Researcher: The target is an NfeD-like C-terminal domain-containing protein from Actinomycetes.

Target sequence: MARDASAVGRVGELVHPTRGADGPGEVKVRIRGASEIYLAWSEEPLPAGTAVLVVESRGARTVDVVPWSSPLPD

Starting nanobody: QWQLVESGGGLVQAGGSLRLSCTASGFTFSTYLMGWYRQTAGNEREWVAFIDSGGNTVYADSVKGRFTISRDNAKNTVYLQMNSLKPEDTAVYYCAAKTPDEDELSWGQGTPVTVSS

Backbone model:
């Protein structure tokens, strides 16, 4: 199974918005050629469609993300 | 083979500054995401900052306005300028890279930073 740590350092796209401290969204991330979906928390609310970078894993398919505007080499 | 080597850590008084360096060898530095994490004893590593190949940066809220990440692609080196240091910044600082051959970030050996009050 894909580990949460595999998402760290990867760019994804929010498929559901985040609400800052009020609730997580969902981020879609490509890992080894497959798409994986994680619950995503961010400091400030971010709309669906936002490109984000995964910076940490909380476990249980839950990650922390920040807005990110550049593609990463991968 | 490739590796990441951190340097520049040490003991500094609160309010002081340090500049950490991380030199990469064995791969082309300019195409990778580079960053810094830090770890206190008994805790998991905590993300500090990232910089991409184009120089775009992002910081953890706890360090915004105090830390600056930069890169010198000609020297295969990333820097972390740490200003206005606080005792809670005390940690081992690890350079990190996203490499094409691995699913996870790659790490250096770490460089310890102690901020005394």
């Amino acid at each position: 199974m894909a580990r949460d740590a595999s998402a760290v350092g990867r760019v994804g796209e929010l498929v559901h918005p985040t609400r800052g401290a009020d609730g997580p969204g969902e981020v879609k991330v490509r890992i080894r050629g497959a798409s994986e979906i994680y619950l995503a928390w961010s400091e400030e609310p971010l709309p669906a469609g936002t490109a984000v970078l995964v910076v940490e894993s909380r476990g249980a398919r839950t990650v922390d993300v920040v807005p990110w505007s550049s593609p990463l080499p991968d | 083979q490739w590796q990441l080597v951190e340097s520049g850590g040490g003991l500094v008084q609160a309010g002081g500054s340090l500049r950490l360096s991380c030199t990469a060898s064995g791969f082309t530095f300019s195409t990778y995401l580079m960053g810094w994490y830090r770890q206190t004893a008994g805790n998991e590593r905590e993300w500090v900052a990232f910089i991409d190949s184009g120089g775009n940066t992002v910081y953890a809220d706890s360090v915004k306005g105090r830390f600056t990440i930069s890169r010198d692609n000609a020297k295969n080196t990333v820097y972390l300028q740490m200003n206005s240091l606080k005792p809670e910044d005390t940690a081992v600082y690890y350079c990190a890279a996203k490499t094409p051959d691995e699913d996870e970030l790659s790490w250096g050996q770490g460089t310890p930073v102690t901020v005394s009050s």

Modeller: All structures and outcomes here are computed predictions, not measurements.

Researcher: The first step pairs V58I with L105T. Binder V58, in CDR2, rests against target V66 and W68, while L105, in CDR3, grazes target V8 and G9. What happens?

Modeller: The variant is predicted to bind worse, so the starting nanobody remains the working design. It has no reliable placement on the target, and neither replacement can be blamed alone.

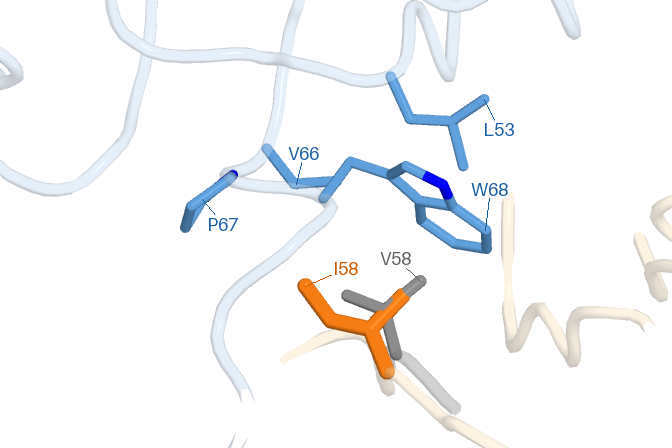
V58I near target V66 and W68, with the old side chain gray, the new one orange and target residues blue. In every panel, a dashed line is a polar contact in that particular model; a bond that most other predictions lack is treated as absent in the text.

Researcher: What about F50A in CDR2, removing a ring that lies against target L53 and V55?

Modeller: Predicted affinity is about the same, and F50 stays. Alanine only brushes target L53, which suggests the ring's contacts are dispensable here.

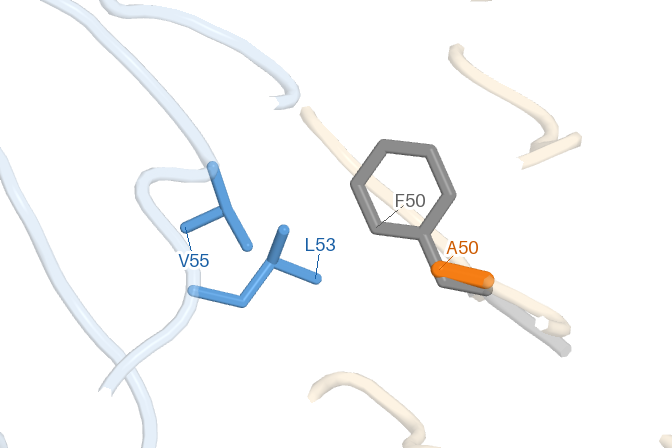
F50A beside target L53 and V55.

Researcher: In CDR1, L33 meets target G9, L53 and W68. How does L33I fare?

Modeller: It is a comparable predicted binder and is not adopted. Isoleucine makes light contact with target G9, V11 and L53, so a similarly sized aliphatic group seems tolerated.

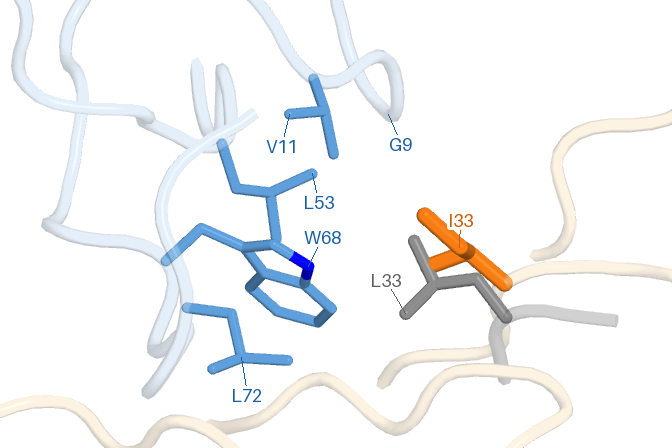
L33I among target G9, V11, L53 and W68.

Researcher: And F50H, changing the ring that meets target L53 and V55?

Modeller: Predicted affinity is far lower, and no dependable pose emerges. Since alanine is tolerated, the likely problem is burying histidine's polar nitrogens against hydrophobic side chains.

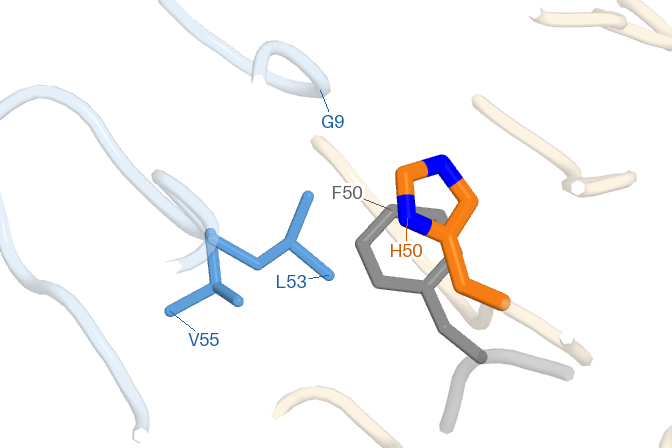
F50H with target G9, L53 and V55.

Researcher: D52 in CDR2 touches target W68 and hydrogen-bonds to target S70. What does D52L do?

Modeller: Predicted binding is essentially unchanged, so D52 stays. Leucine keeps the W68 contact without the hydrogen bond, and the pose shifts. Binder F50 trades target L53 for V8, binder V58 gains target L53, and binder P100 forms a backbone hydrogen bond to target R10. Binder L33 loses target L53 and W68, so gains and losses may cancel.

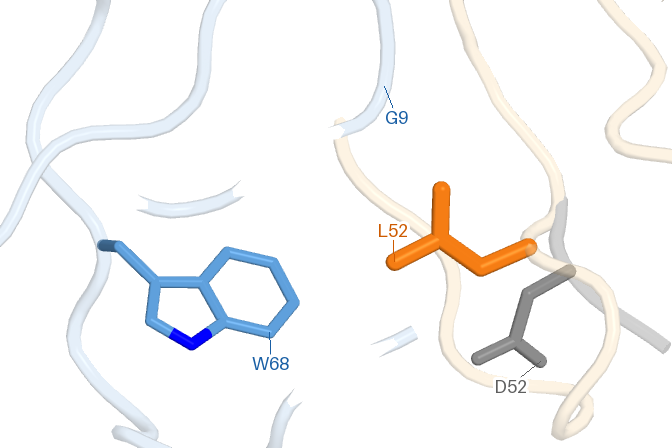
D52L near target G9 and W68, with the old binder laid onto the new pose.

Researcher: L33Y puts an aromatic ring where leucine contacts target G9, L53 and W68. The result?

Modeller: The modelled interface deteriorates. Tyrosine merely skims target V11, binder F50 loses target V55, and binder D103 stops packing against target R32. The ring is probably too bulky for leucine's place.

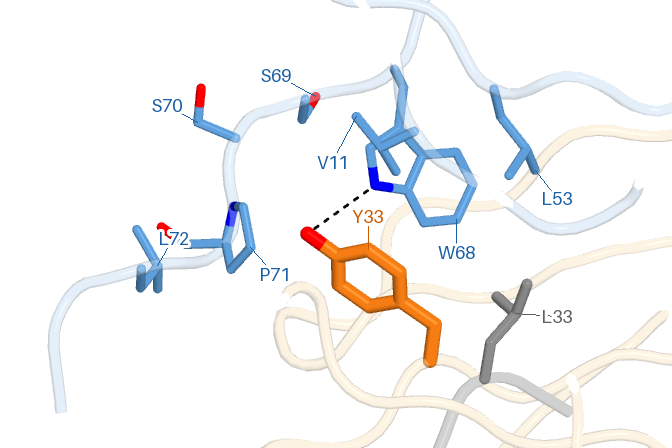
L33Y with target V11, L53 and W68.

Researcher: Suppose T31V, at a CDR1 position without steady target contact, accompanies F50H, at the ring facing target L53 and V55.

Modeller: That is a far poorer predicted binder, with no trustworthy pose. F50H alone behaves similarly, so histidine probably suffices to explain it.

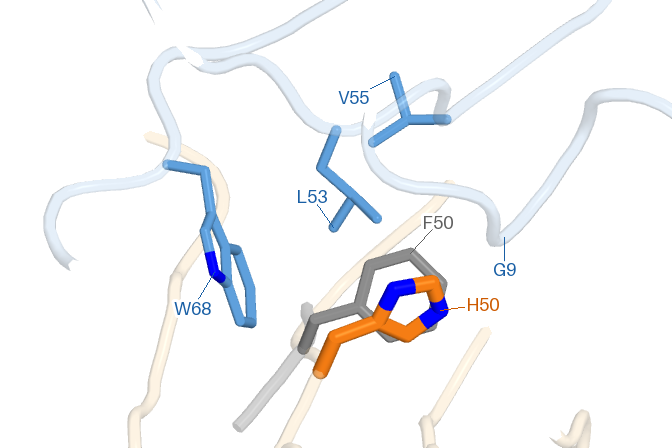
F50H near target L53, V55 and W68.

Researcher: K98 in CDR3 lies against target R10, although both are positive. What comes of K98R?

Modeller: It is predicted to bind far better and becomes the working design. Arginine still sits against R10 but adds a hydrogen bond to the backbone of target V8, while binder D103 loses its salt bridge to R10. The broad guanidinium group may offer hydrogen-bonding geometry that lysine cannot.

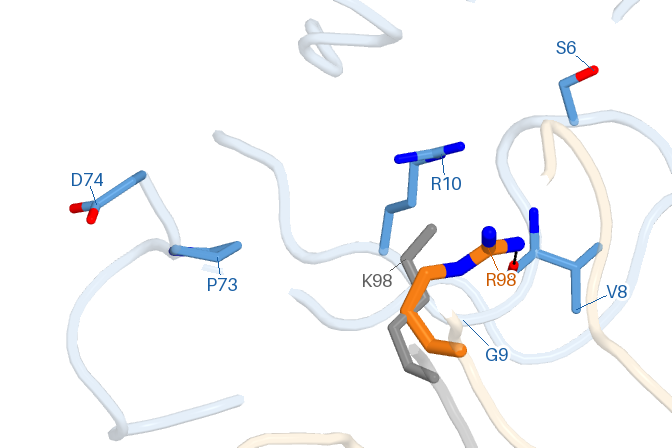
K98R beside target V8, G9 and R10.

Researcher: This step combines N56S and V58A in CDR2. Both old residues touch target W68; N56 also hydrogen-bonds to target S70, and V58 reaches target V66.

Modeller: The modelled interface improves, and both replacements are carried forward. Serine preserves both of asparagine's interactions, alanine keeps only W68, and binder L33 gains target L72. Smaller side chains may let the loop settle around W68, though neither replacement can be credited separately.

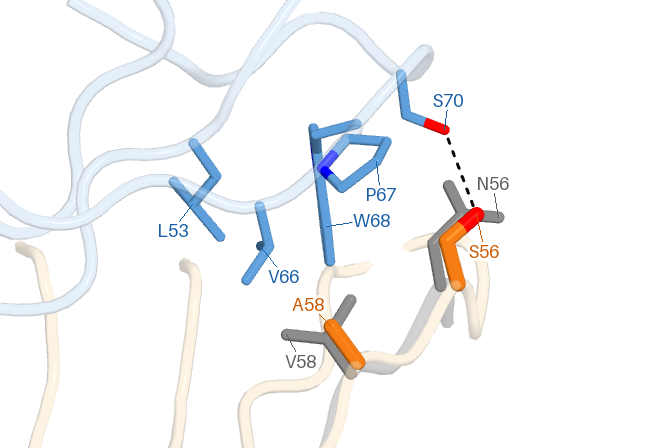
N56S and V58A with target V66, W68 and S70.

Researcher: Binder L105 now sits against target V8. What about L105R?

Modeller: Predicted affinity is far lower, and the variant's placement is uncertain. A long, charged side chain probably suits this hydrophobic contact poorly.

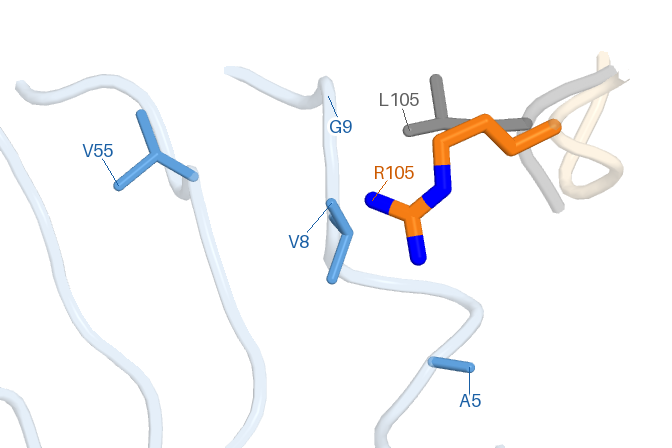
L105R near target V8 and G9, with the variant laid onto the earlier design's pose.

Researcher: How about S56G with D103E? Binder S56 contacts target W68 and S70, and D103 in CDR3 forms a salt bridge with target R32.

Modeller: The pair is predicted to bind far worse. Glycine loses the S70 hydrogen bond and scarcely reaches W68, while glutamate leaves R32 to touch and hydrogen-bond with target S6. Either loss could be responsible; keeping a charge does not guarantee keeping its partner.

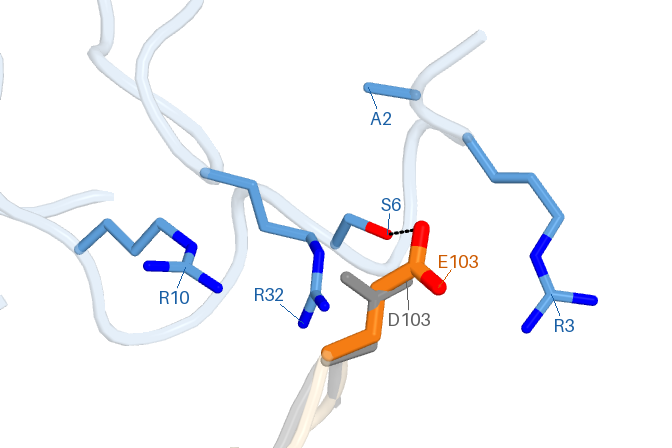
D103E among target S6, R10 and R32.

Researcher: And D101N with E104W, both in CDR3? D101 has no consistent partner, whereas E104 makes a salt bridge with target R3 and touches target A5.

Modeller: The modelled interface deteriorates sharply. N101 remains unpartnered, tryptophan lies against target V8, and binder framework residue W47 loses its packing and backbone hydrogen bond with target E56. Losing the salt bridge is a plausible cause, but E104W is not tested alone.

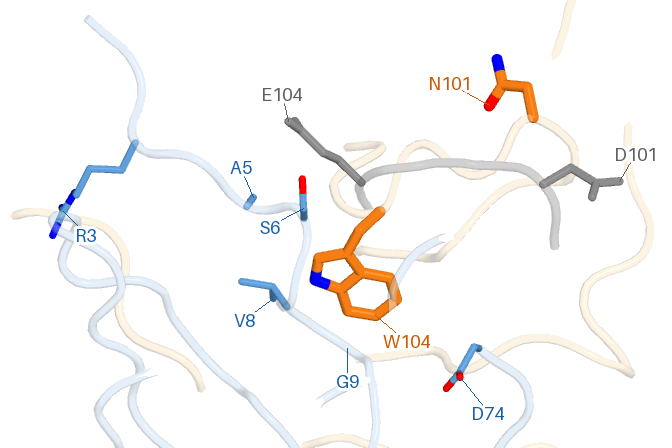
E104W and D101N with target R3, A5 and V8.

Researcher: What does R98N do to the binder, where arginine lies alongside target R10?

Modeller: It makes a far poorer predicted binder, so R98 stays. Asparagine hydrogen-bonds to the backbone of target G9 but loses R10. Arginine's reach and shape apparently outweigh any relief from separating like charges.

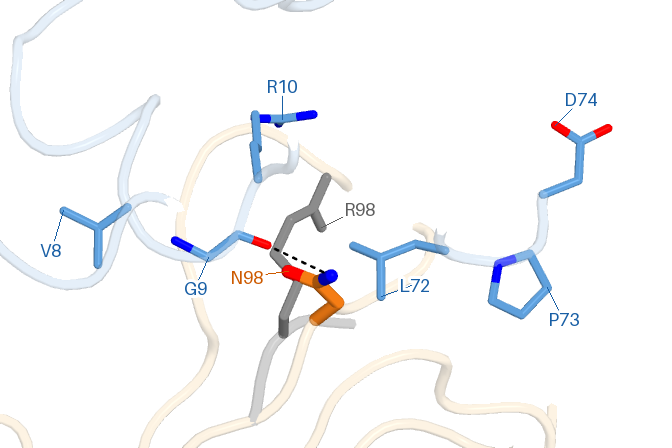
R98N beside target V8, G9 and R10.

Researcher: Then D101Y, at the binder position with no lasting target contact?

Modeller: Predicted affinity is higher, and Y101 joins the working design. Tyrosine has no steady partner either, so the contacts do not explain the gain.

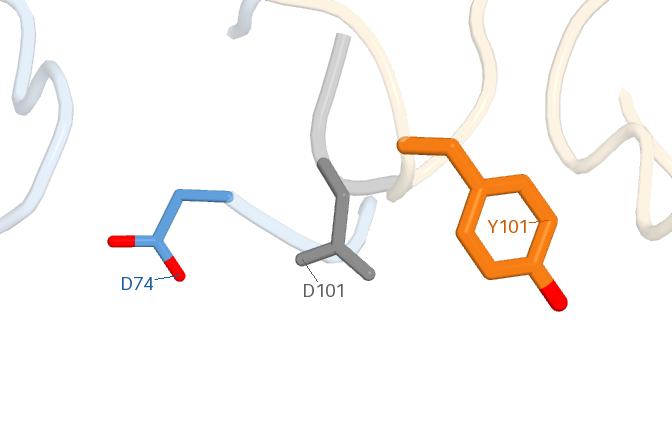
D101Y shown with target D74.

Researcher: L105V shortens the binder side chain that meets target V8. How does that go?

Modeller: It is predicted to bind far worse. Valine still contacts V8, so the cause is not evident; its shorter, beta-branched shape may fit the loop less well.

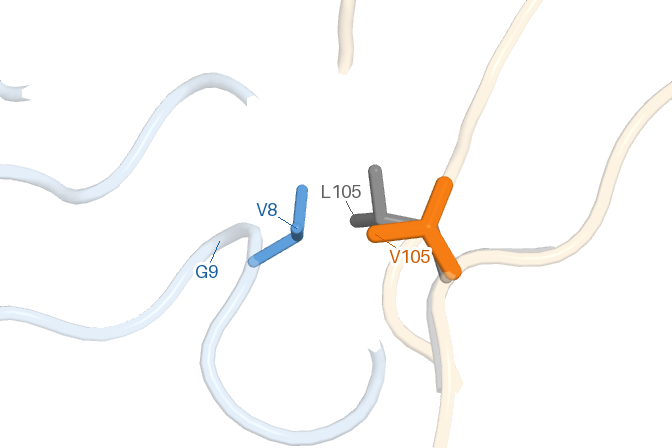
L105V next to target V8 and G9.

Researcher: T57 in CDR2 only brushes target W68. What about T57V?

Modeller: Predicted affinity hardly moves, and T57 is retained. Valine makes the same glancing contact, suggesting that threonine's hydroxyl contributes little.

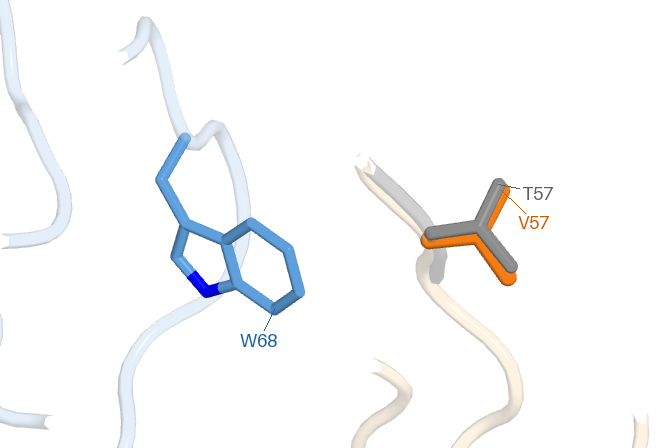
T57V beside target W68.

Researcher: And T57V together with L105F, where threonine grazes target W68 and leucine rests on target V8?

Modeller: The modelled interface deteriorates greatly. V57 still grazes W68, and phenylalanine covers target V8 and G9, but binder D103 loses its backbone hydrogen bond to target R10. Since T57V alone is neutral, L105F is the likely cause, perhaps because its ring displaces CDR3.

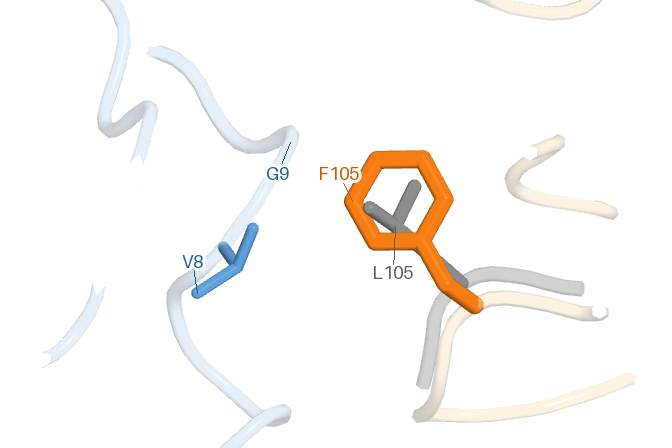
L105F with target V8 and G9.

Researcher: Which design comes out best overall?

Modeller: The one carrying N56S, V58A, K98R and D101Y. It is predicted to bind far better than the start, with a confidently modelled interface.

Final sequence: QWQLVESGGGLVQAGGSLRLSCTASGFTFSTYLMGWYRQTAGNEREWVAFIDSGGSTAYADSVKGRFTISRDNAKNTVYLQMNSLKPEDTAVYYCAARTPYEDELSWGQGTPVTVSS

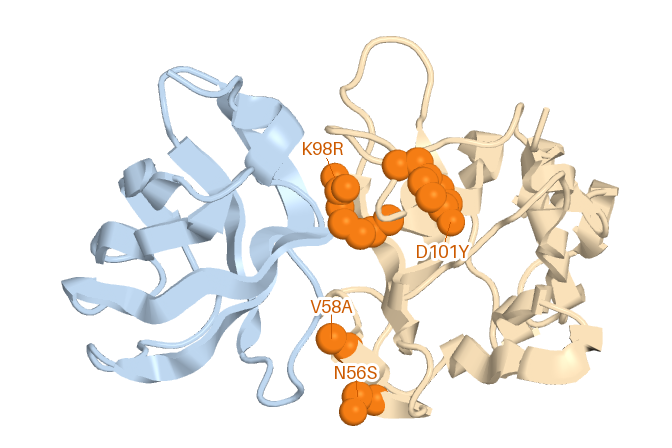
The final complex, with the target pale blue, the binder pale orange and side chains that differ from the start as orange spheres.

Researcher: So what does this target want from a binder?

Modeller: The predictions favor hydrophobic cover for target L53, V55, V66 and W68, supplied largely by binder L33, W47 and F50. Framework Y37 and W47 also hydrogen-bond to target V55 and E56 respectively, though neither binder position is varied. Binder position 33 suits leucine or isoleucine, and 50 accepts phenylalanine or alanine. Near target W68, the small binder pair S56 and A58 is favored, with serine bonding to target S70.

In CDR3, they favor arginine at 98, tyrosine at 101 for unclear reasons, and leucine at 105 against target V8. Binder D103 and E104, paired with target R32 and R3, look worth keeping, although each is changed only alongside another replacement. They argue against tyrosine at 33, histidine at 50, asparagine at 98, and a charged, shorter or aromatic side chain at 105.